# Mutating a minibinder against a Hymenobacter CBM-cenC protein

The target is a CBM-cenC domain-containing protein from Hymenobacter.

Target sequence: MKPLSLFAAVAFVTTLGSCSKDSSANLPEGTVTYNNFENVQGWGGANEPSVTTERAHSGKYSVITKPELDFGYTYVNTLGQMTGGKPKKITVSGWAWVPDKDANAALVVDIKHSPANGSQVFYGLLEMGRNVKKFGDWQEVNKTFDLPDSIASGNLCKVYMWRGSSPRPVYLDDVSIKIEK

Starting minibinder: MEEKRFPSLEDAAKWAYKWAKKAKKKKAKVRAYFEDGDNLYEVVFYFERTDDGRVFIDDLEIKKIQ

In silico complex, binder last:
Amino acid sequence: MKPLSLFAAVAFVTTLGSCSKDSSANLPEGTVTYNNFENVQGWGGANEPSVTTERAHSGKYSVITKPELDFGYTYVNTLGQMTGGKPKKITVSGWAWVPDKDANAALVVDIKHSPANGSQVFYGLLEMGRNVKKFGDWQEVNKTFDLPDSIASGNLCKVYMWRGSSPRPVYLDDVSIKIEK
Amino acid sequence: MEEKRFPSLEDAAKWAYKWAKKAKKKKAKVRAYFEDGDNLYEVVFYFERTDDGRVFIDDLEIKKIQ
């Protein structure tokens, strides 16, 4: 199975541009990537299996994992495209809807050596079932990861939703990625 | 190399979750190996069990072996 083929990843860092907001925020450092899944491929298109209208925190759409669908929407970019300096921390956040204590999914931070070399540089998990304060309701979750000194601008960063072994669907919306130097 | 070996980190994690769910301890440490391309990695999962019996990955340590 090719997990990446199940994801229509959109690199919002380059398109939504950190330039959409405050001019004082200035460009490359600390760029926050945000995805509410409303405009990915024109509302998620009929071909994006993880985009769903069953529930949403904002707008109409969110992403789902479930027993038939192990992976959700994937963000992919090199670290150098995400930030202008060497990052020390990455924070991922989003809104999760976890139906009950038996359900789970992870927001994964997966950093590989390069697009051409999949050697592992960093791997970390934010488990939604562990981080929500209440089941059956939208709850904000976040986690900050300390990055190793060995990272480099050419490293490929992937952030994606992964079901793991959950027997029940989990929904994710309003995903944000923040980098600190 | 007679430890558990998997074709991906995700598969190793699924196996480690099943093992950790059977453990009776608040904290568990599970070692596995996974392949990615031509490389072999050792992973150590650190699990925590909450008071209500759920098991979560608390931390990972990944080291390239080959």

Every structure and outcome here is computed by a predictive model, with no binding measured.

## Candidate 1: A13→I/Y17→T/F56→I

What happens with A13→I/Y17→T in the binder's helix and F56→I in its fourth strand?

Prediction: Computed binding goes down from the starting design, which remains the baseline. Two aromatic rings are removed, but neither binder can be placed reliably on the target, so contacts cannot explain the decline.

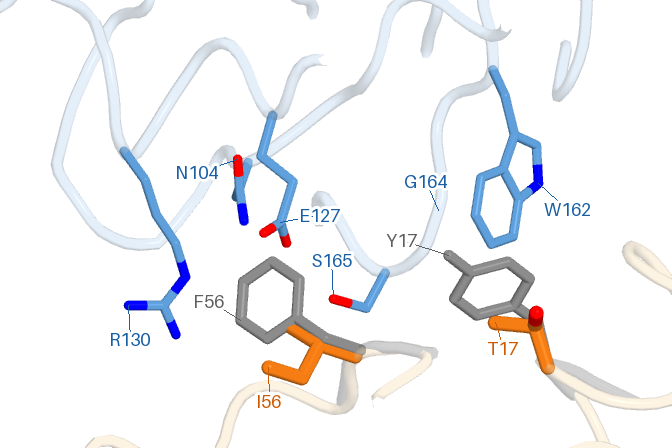
Binder mutations F56→I/Y17→T are overlaid near target E127, R130 and W162, with old side chains gray, new ones orange and target residues blue. Dashes in these pictures mark polar contacts in a single prediction; the text goes by what most predictions agree on, which may be fewer bonds.

## Candidate 2: Y17→N/Y41→S

How does the binder respond when Y17→N/Y41→S puts small polar groups in the helix and third strand?

Prediction: The modelled interface deteriorates. Both replacements offer less packing surface than tyrosine, though where the binder sits is still uncertain.

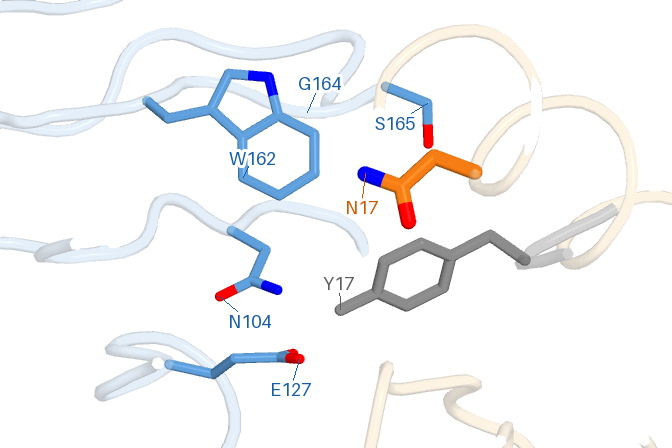
Binder mutation Y17→N appears with target N104, E127 and W162.

## Candidate 3: A13→T/E48→R

What does A13→T/E48→R do, enlarging a helix residue and reversing a charge on the binder's third strand?

Prediction: It lowers computed binding. With no dependable pose, the effects of size and charge cannot be traced.

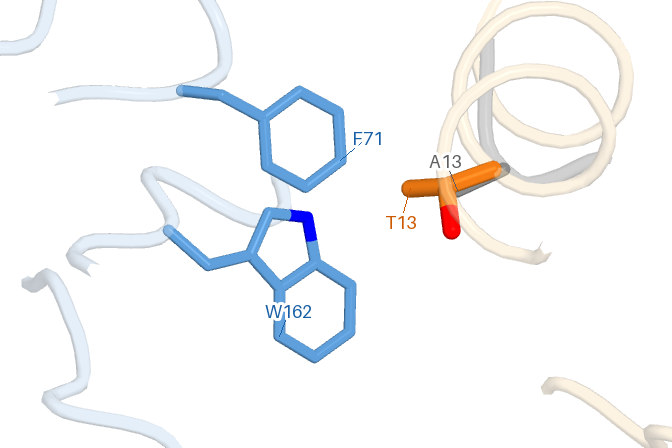
Binder mutation A13→T is overlaid beside target F71 and W162.

## Candidate 4: A13→G/K14→L/R54→M

What follows from A13→G/K14→L in the binder's helix, plus R54→M in its fourth strand?

Prediction: Computed binding falls. Two positive charges disappear, and glycine tends to loosen helices, but the complex is too uncertain to confirm either as the cause.

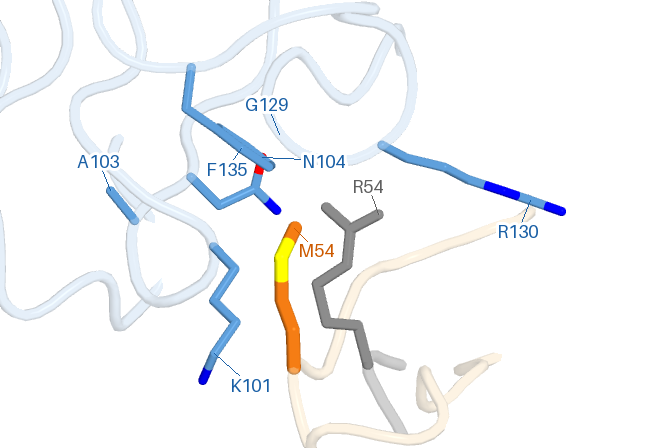
Binder mutation R54→M is shown with target K101, G129 and R130.

## Candidate 5: L9→Q/E10→K/F56→L/I57→E

How does L9→Q/E10→K/F56→L/I57→E fare, changing adjacent pairs in the binder's helix and fourth strand?

Prediction: The modelled interface gets worse. Making two hydrophobic positions polar could disturb packing, although no trustworthy contacts support that inference.

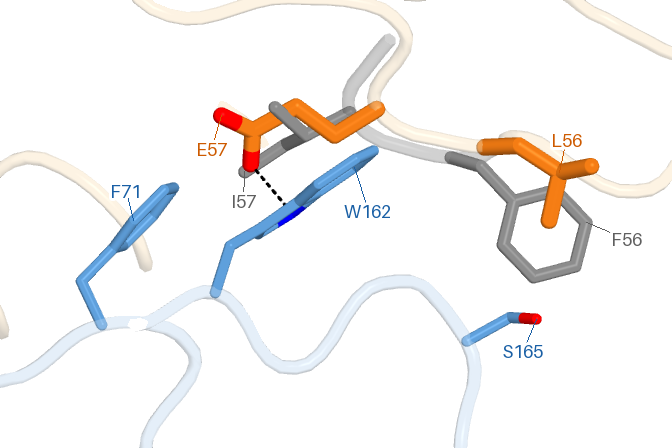
An overlay shows binder mutations F56→L/I57→E with target F71, W162 and S165.

## Candidate 6: Y41→H/D58→W

What if Y41→H/D58→W gives the binder's third strand a smaller ring and its fourth a bulky one?

Prediction: Computed binding drops. The binder's position remains unresolved, and so does the reason.

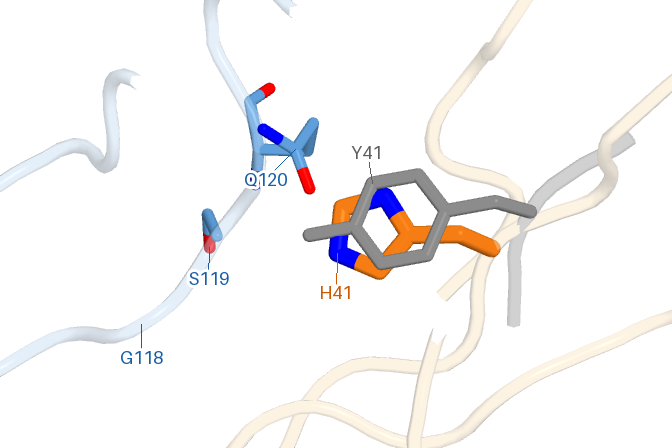
Binder mutation Y41→H appears beside target G118, S119 and Q120.

## Candidate 7: E10→Q/Y17→M/I57→V

What comes of E10→Q/Y17→M/I57→V, which removes a charge and a ring from the binder's helix and trims a fourth-strand side chain?

Prediction: The modelled interface deteriorates. No clear docking emerges, and the loss cannot be pinned on any one mutation.

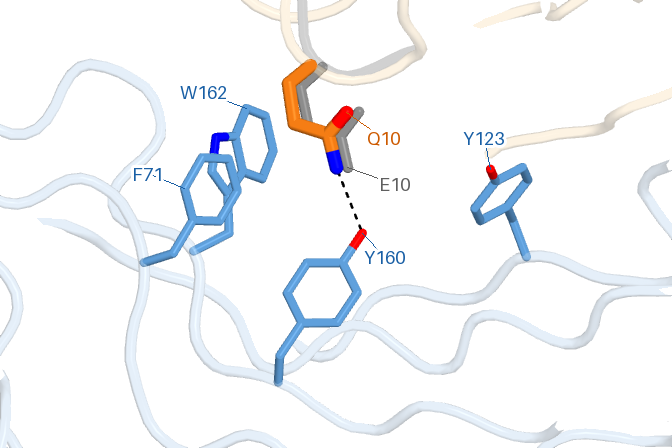
Binder mutation E10→Q is drawn with target F71, Y123, Y160 and W162.

## Candidate 8: Y41→R/E48→L/R54→Q/L60→A

How does Y41→R/E48→L/R54→Q/L60→A play out across the binder's third and fourth strands?

Prediction: Computed binding declines. Charges and hydrophobic groups are redistributed over the sheet without producing a credible pose.

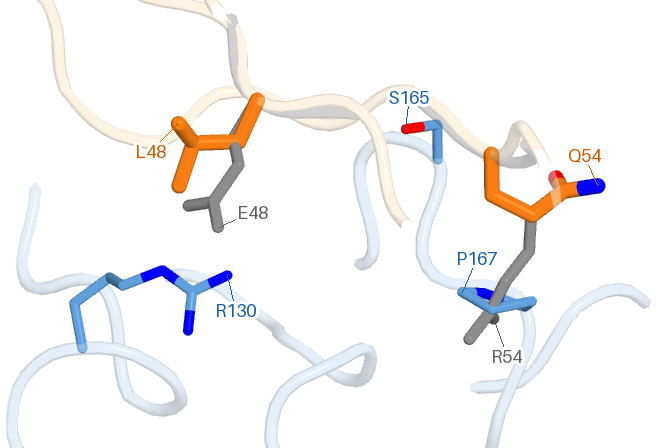
Binder mutations E48→L/R54→Q are overlaid with target R130, S165 and P167.

## Candidate 9: W15→Y/I57→V

What about the conservative pair W15→Y/I57→V, in the binder's helix and fourth strand?

Prediction: Computed binding goes down. Both side chains shrink while keeping their general character, and there are no reliable contacts to account for the result.

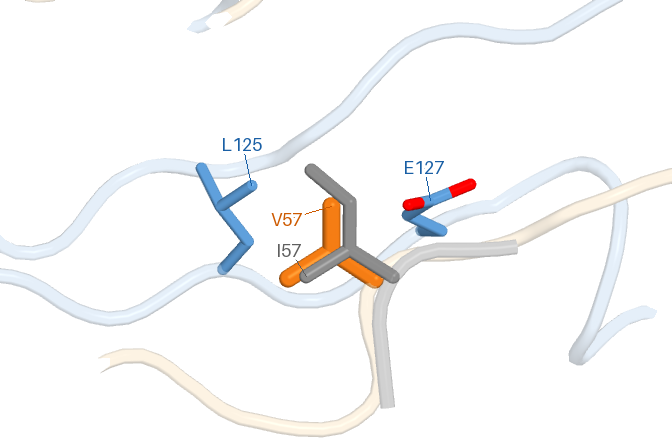
Binder mutation I57→V is shown beside target L125 and E127.

## Candidate 10: K21→T/E48→Q/I57→M

What happens when K21→T/E48→Q/I57→M neutralizes binder charges in the helix and third strand and adds a flexible side chain to the fourth?

Prediction: The result is a poorer modelled interface. Placement on the target stays too doubtful to say why.

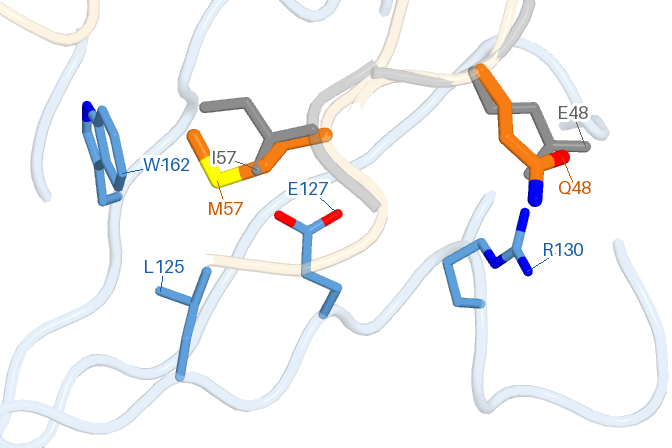
An overlay presents binder mutations E48→Q/I57→M with target L125, E127 and R130.

## Candidate 11: E48→D/F56→Y

How does E48→D/F56→Y perform, shortening an acid and adding a hydroxyl on the binder's sheet?

Prediction: Computed binding decreases. These modest chemical changes leave the binder without a settled site.

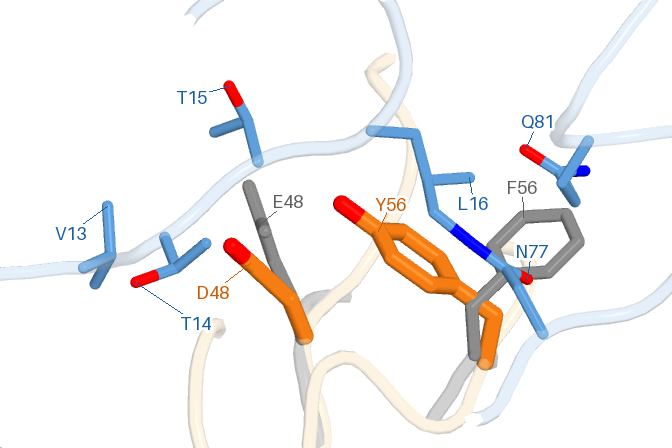
Binder mutations E48→D/F56→Y are overlaid near target T14, L16, N77 and Q81.

## Candidate 12: E10→L/F34→Y/D36→R/F56→I

What is the effect of E10→L/F34→Y/D36→R/F56→I, spanning the binder's helix and its second and fourth strands?

Prediction: The modelled interface worsens, so the starting design is still the baseline. The binder's net charge shifts toward positive, but its docking remains ambiguous.

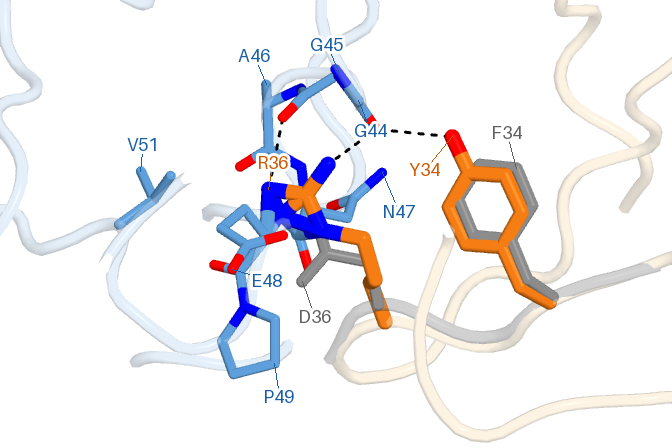
Binder mutations F34→Y/D36→R are overlaid with target N47, E48 and P49.

## Candidate 13: L9→I/I62→V

What does L9→I/I62→V do, reshaping hydrophobic side chains in the binder's helix and fourth strand?

Prediction: Computed binding goes up sharply, and this becomes the baseline. A well-defined pose appears, with binder I9 resting against target Y123 and binder V62 just brushing target Q120 and Y123.

Isoleucine branches closer to the backbone than leucine, and valine is one carbon smaller than isoleucine. A better fit around the target's tyrosine ring is plausible, but neither mutation is tested alone.

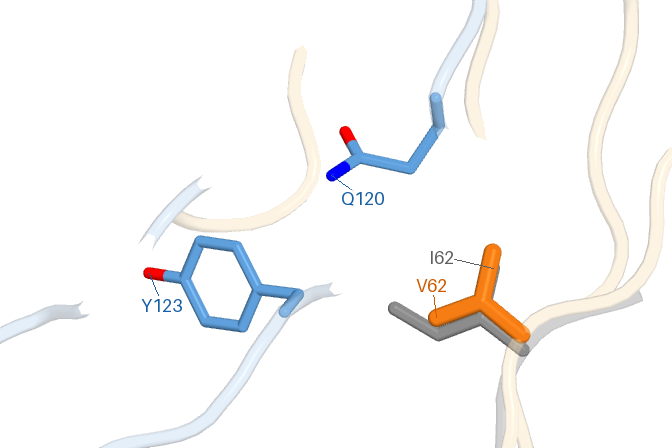
Binder mutation I62→V appears with target Q120 and Y123.

## Candidate 14: I9→L/E48→Y/F56→Y

What if I9→L/E48→Y/F56→Y restores leucine to the binder's helix and puts two tyrosines on its sheet?

Prediction: The modelled interface deteriorates severely, and the baseline stands. The defined pose is lost. In the baseline, binder I9 meets target Y123, binder E48 forms a salt bridge with target R130, and binder F56 lies against target E127, G129 and R130.

Neutral tyrosine cannot replace the acid's charge pairing, and leucine may fit less well. The three effects cannot be separated.

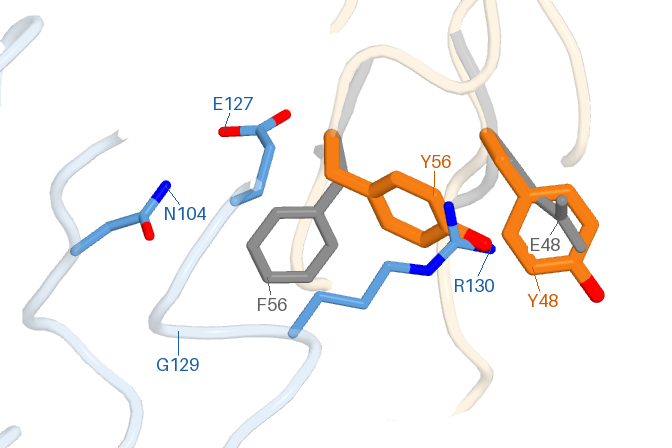
Binder mutations E48→Y/F56→Y are overlaid near target E127, G129 and R130.

## Candidate 15: F34→Y/D36→A/Y41→M

How does F34→Y/D36→A/Y41→M fare on the binder's second and third strands?

Prediction: The modelled interface improves, and all three mutations join the baseline. Where binder F34 only grazes target Q120, Y34 packs against it and makes a hydrogen bond. Binder A36 gives up the aspartate's salt bridge to target K112 and sits against target S119. Binder M41 keeps the packing on target S119 and Q120 but loses a hydrogen bond to the latter's backbone.

Nearby, binder N39 moves its hydrogen bond from target S119 to N117 and now packs against S119. Binder E10 stops packing against target Y123. A closer fit along the target's N117 to Q120 loop may outweigh these losses.

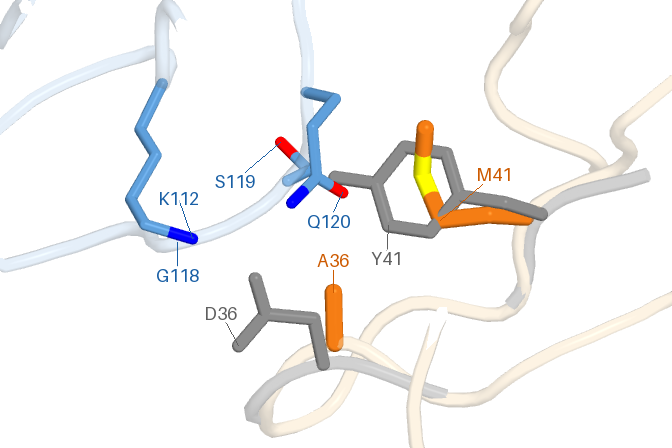
Binder mutations D36→A/Y41→M are drawn with target K112, S119 and Q120.

## Candidate 16: E10→Q/K25→S/I57→V/L60→I

What follows from E10→Q/K25→S/I57→V/L60→I, in the binder's helix, a loop and the fourth strand?

Prediction: Computed binding rises, and the baseline takes all four mutations. Binder Q10 retains the packing against target F71 and W162 and the hydrogen bond to target Y160, while losing one to Y123. Its neutral amide also removes a negative charge close to target D110, probably easing repulsion.

Binder I60 reaches target L125 as well as Y123, and binder V62 gains contact with target V121. Binder V57 preserves the packing on target L125 and its backbone hydrogen bond to target E127. Binder position 25 makes no lasting contact either way.

No single mutation can claim the gain. E10→Q/I57→V also appears in unsuccessful candidate 7, so the surrounding sequence seems to matter.

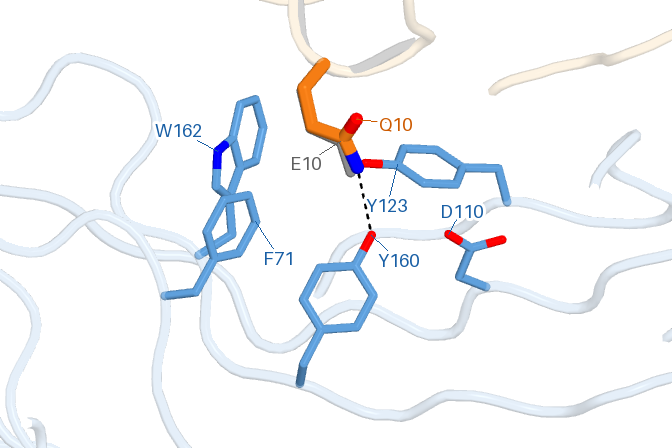
Binder mutation E10→Q is shown among target F71, D110, Y123, Y160 and W162.

## Candidate 17: E48→Y/R54→P/D58→T

What happens when E48→Y/R54→P/D58→T removes three charges from the binder's third and fourth strands?

Prediction: Computed binding falls steeply, and the mutations are dropped. The binder no longer docks reliably. In the baseline, binder E48 and D58 both form salt bridges with target R130, while binder R54 lies against target K101 and hydrogen-bonds to the backbone of target G129.

Losing both acids likely costs attraction, and proline may distort the strand. E48→Y features in both candidates that lose an established pose, which is suggestive, but it is never isolated.

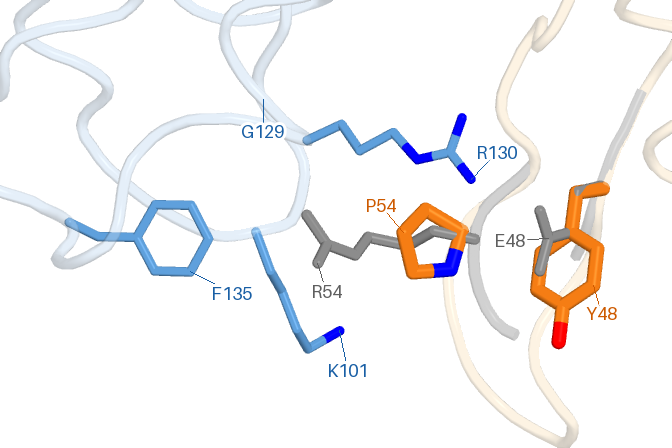
Binder mutations E48→Y/R54→P are overlaid beside target K101, G129, R130 and F135.

## The resulting design

Candidate 16 is the best design, with computed binding far above the start and a confidently modelled interface. It carries L9→I/E10→Q/K25→S/F34→Y/D36→A/Y41→M/I57→V/L60→I/I62→V.

Final sequence: MEEKRFPSIQDAAKWAYKWAKKAKSKKAKVRAYYEAGDNLMEVVFYFERTDDGRVFVDDIEVKKIQ

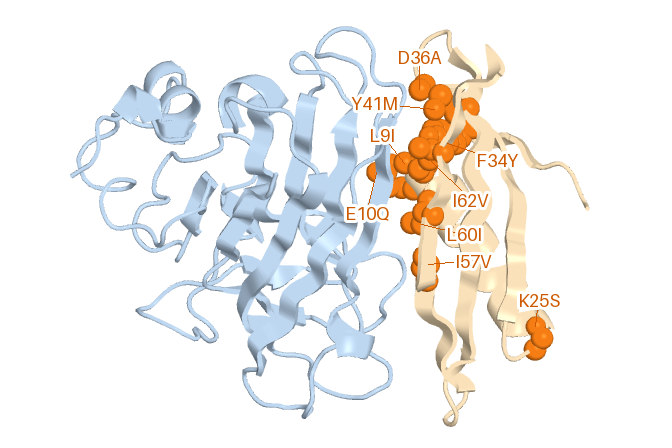
The whole complex shows the target in pale blue and the binder in pale orange, with side chains that differ from the start as orange spheres.

## What this target wants from a binder

The predictions favor branched hydrophobic side chains at binder positions 9, 57, 60 and 62, covering the target strand from V121 to L125. Shape appears important, since the subtle pair L9→I/I62→V brings the largest computed gain.

On the binder's helix, they favor neutral, polar Q10 among the target's aromatics and near its D110. Binder A13 and K14 rest on target W162, and binder Y17 hydrogen-bonds to target E127. Along the target's N117 to Q120 loop, the favored binder combines hydrogen-bonding Y34 and N39 with small A36 and flexible M41.

Around target G129 and R130, the predictions favor keeping the binder's acids at 48 and 58, arginine at 54 and phenylalanine at 56. Because every candidate combines mutations, what to avoid is inferred: an acid facing target D110, proline in the binder's fourth strand, and stripping target R130 of its acidic partners.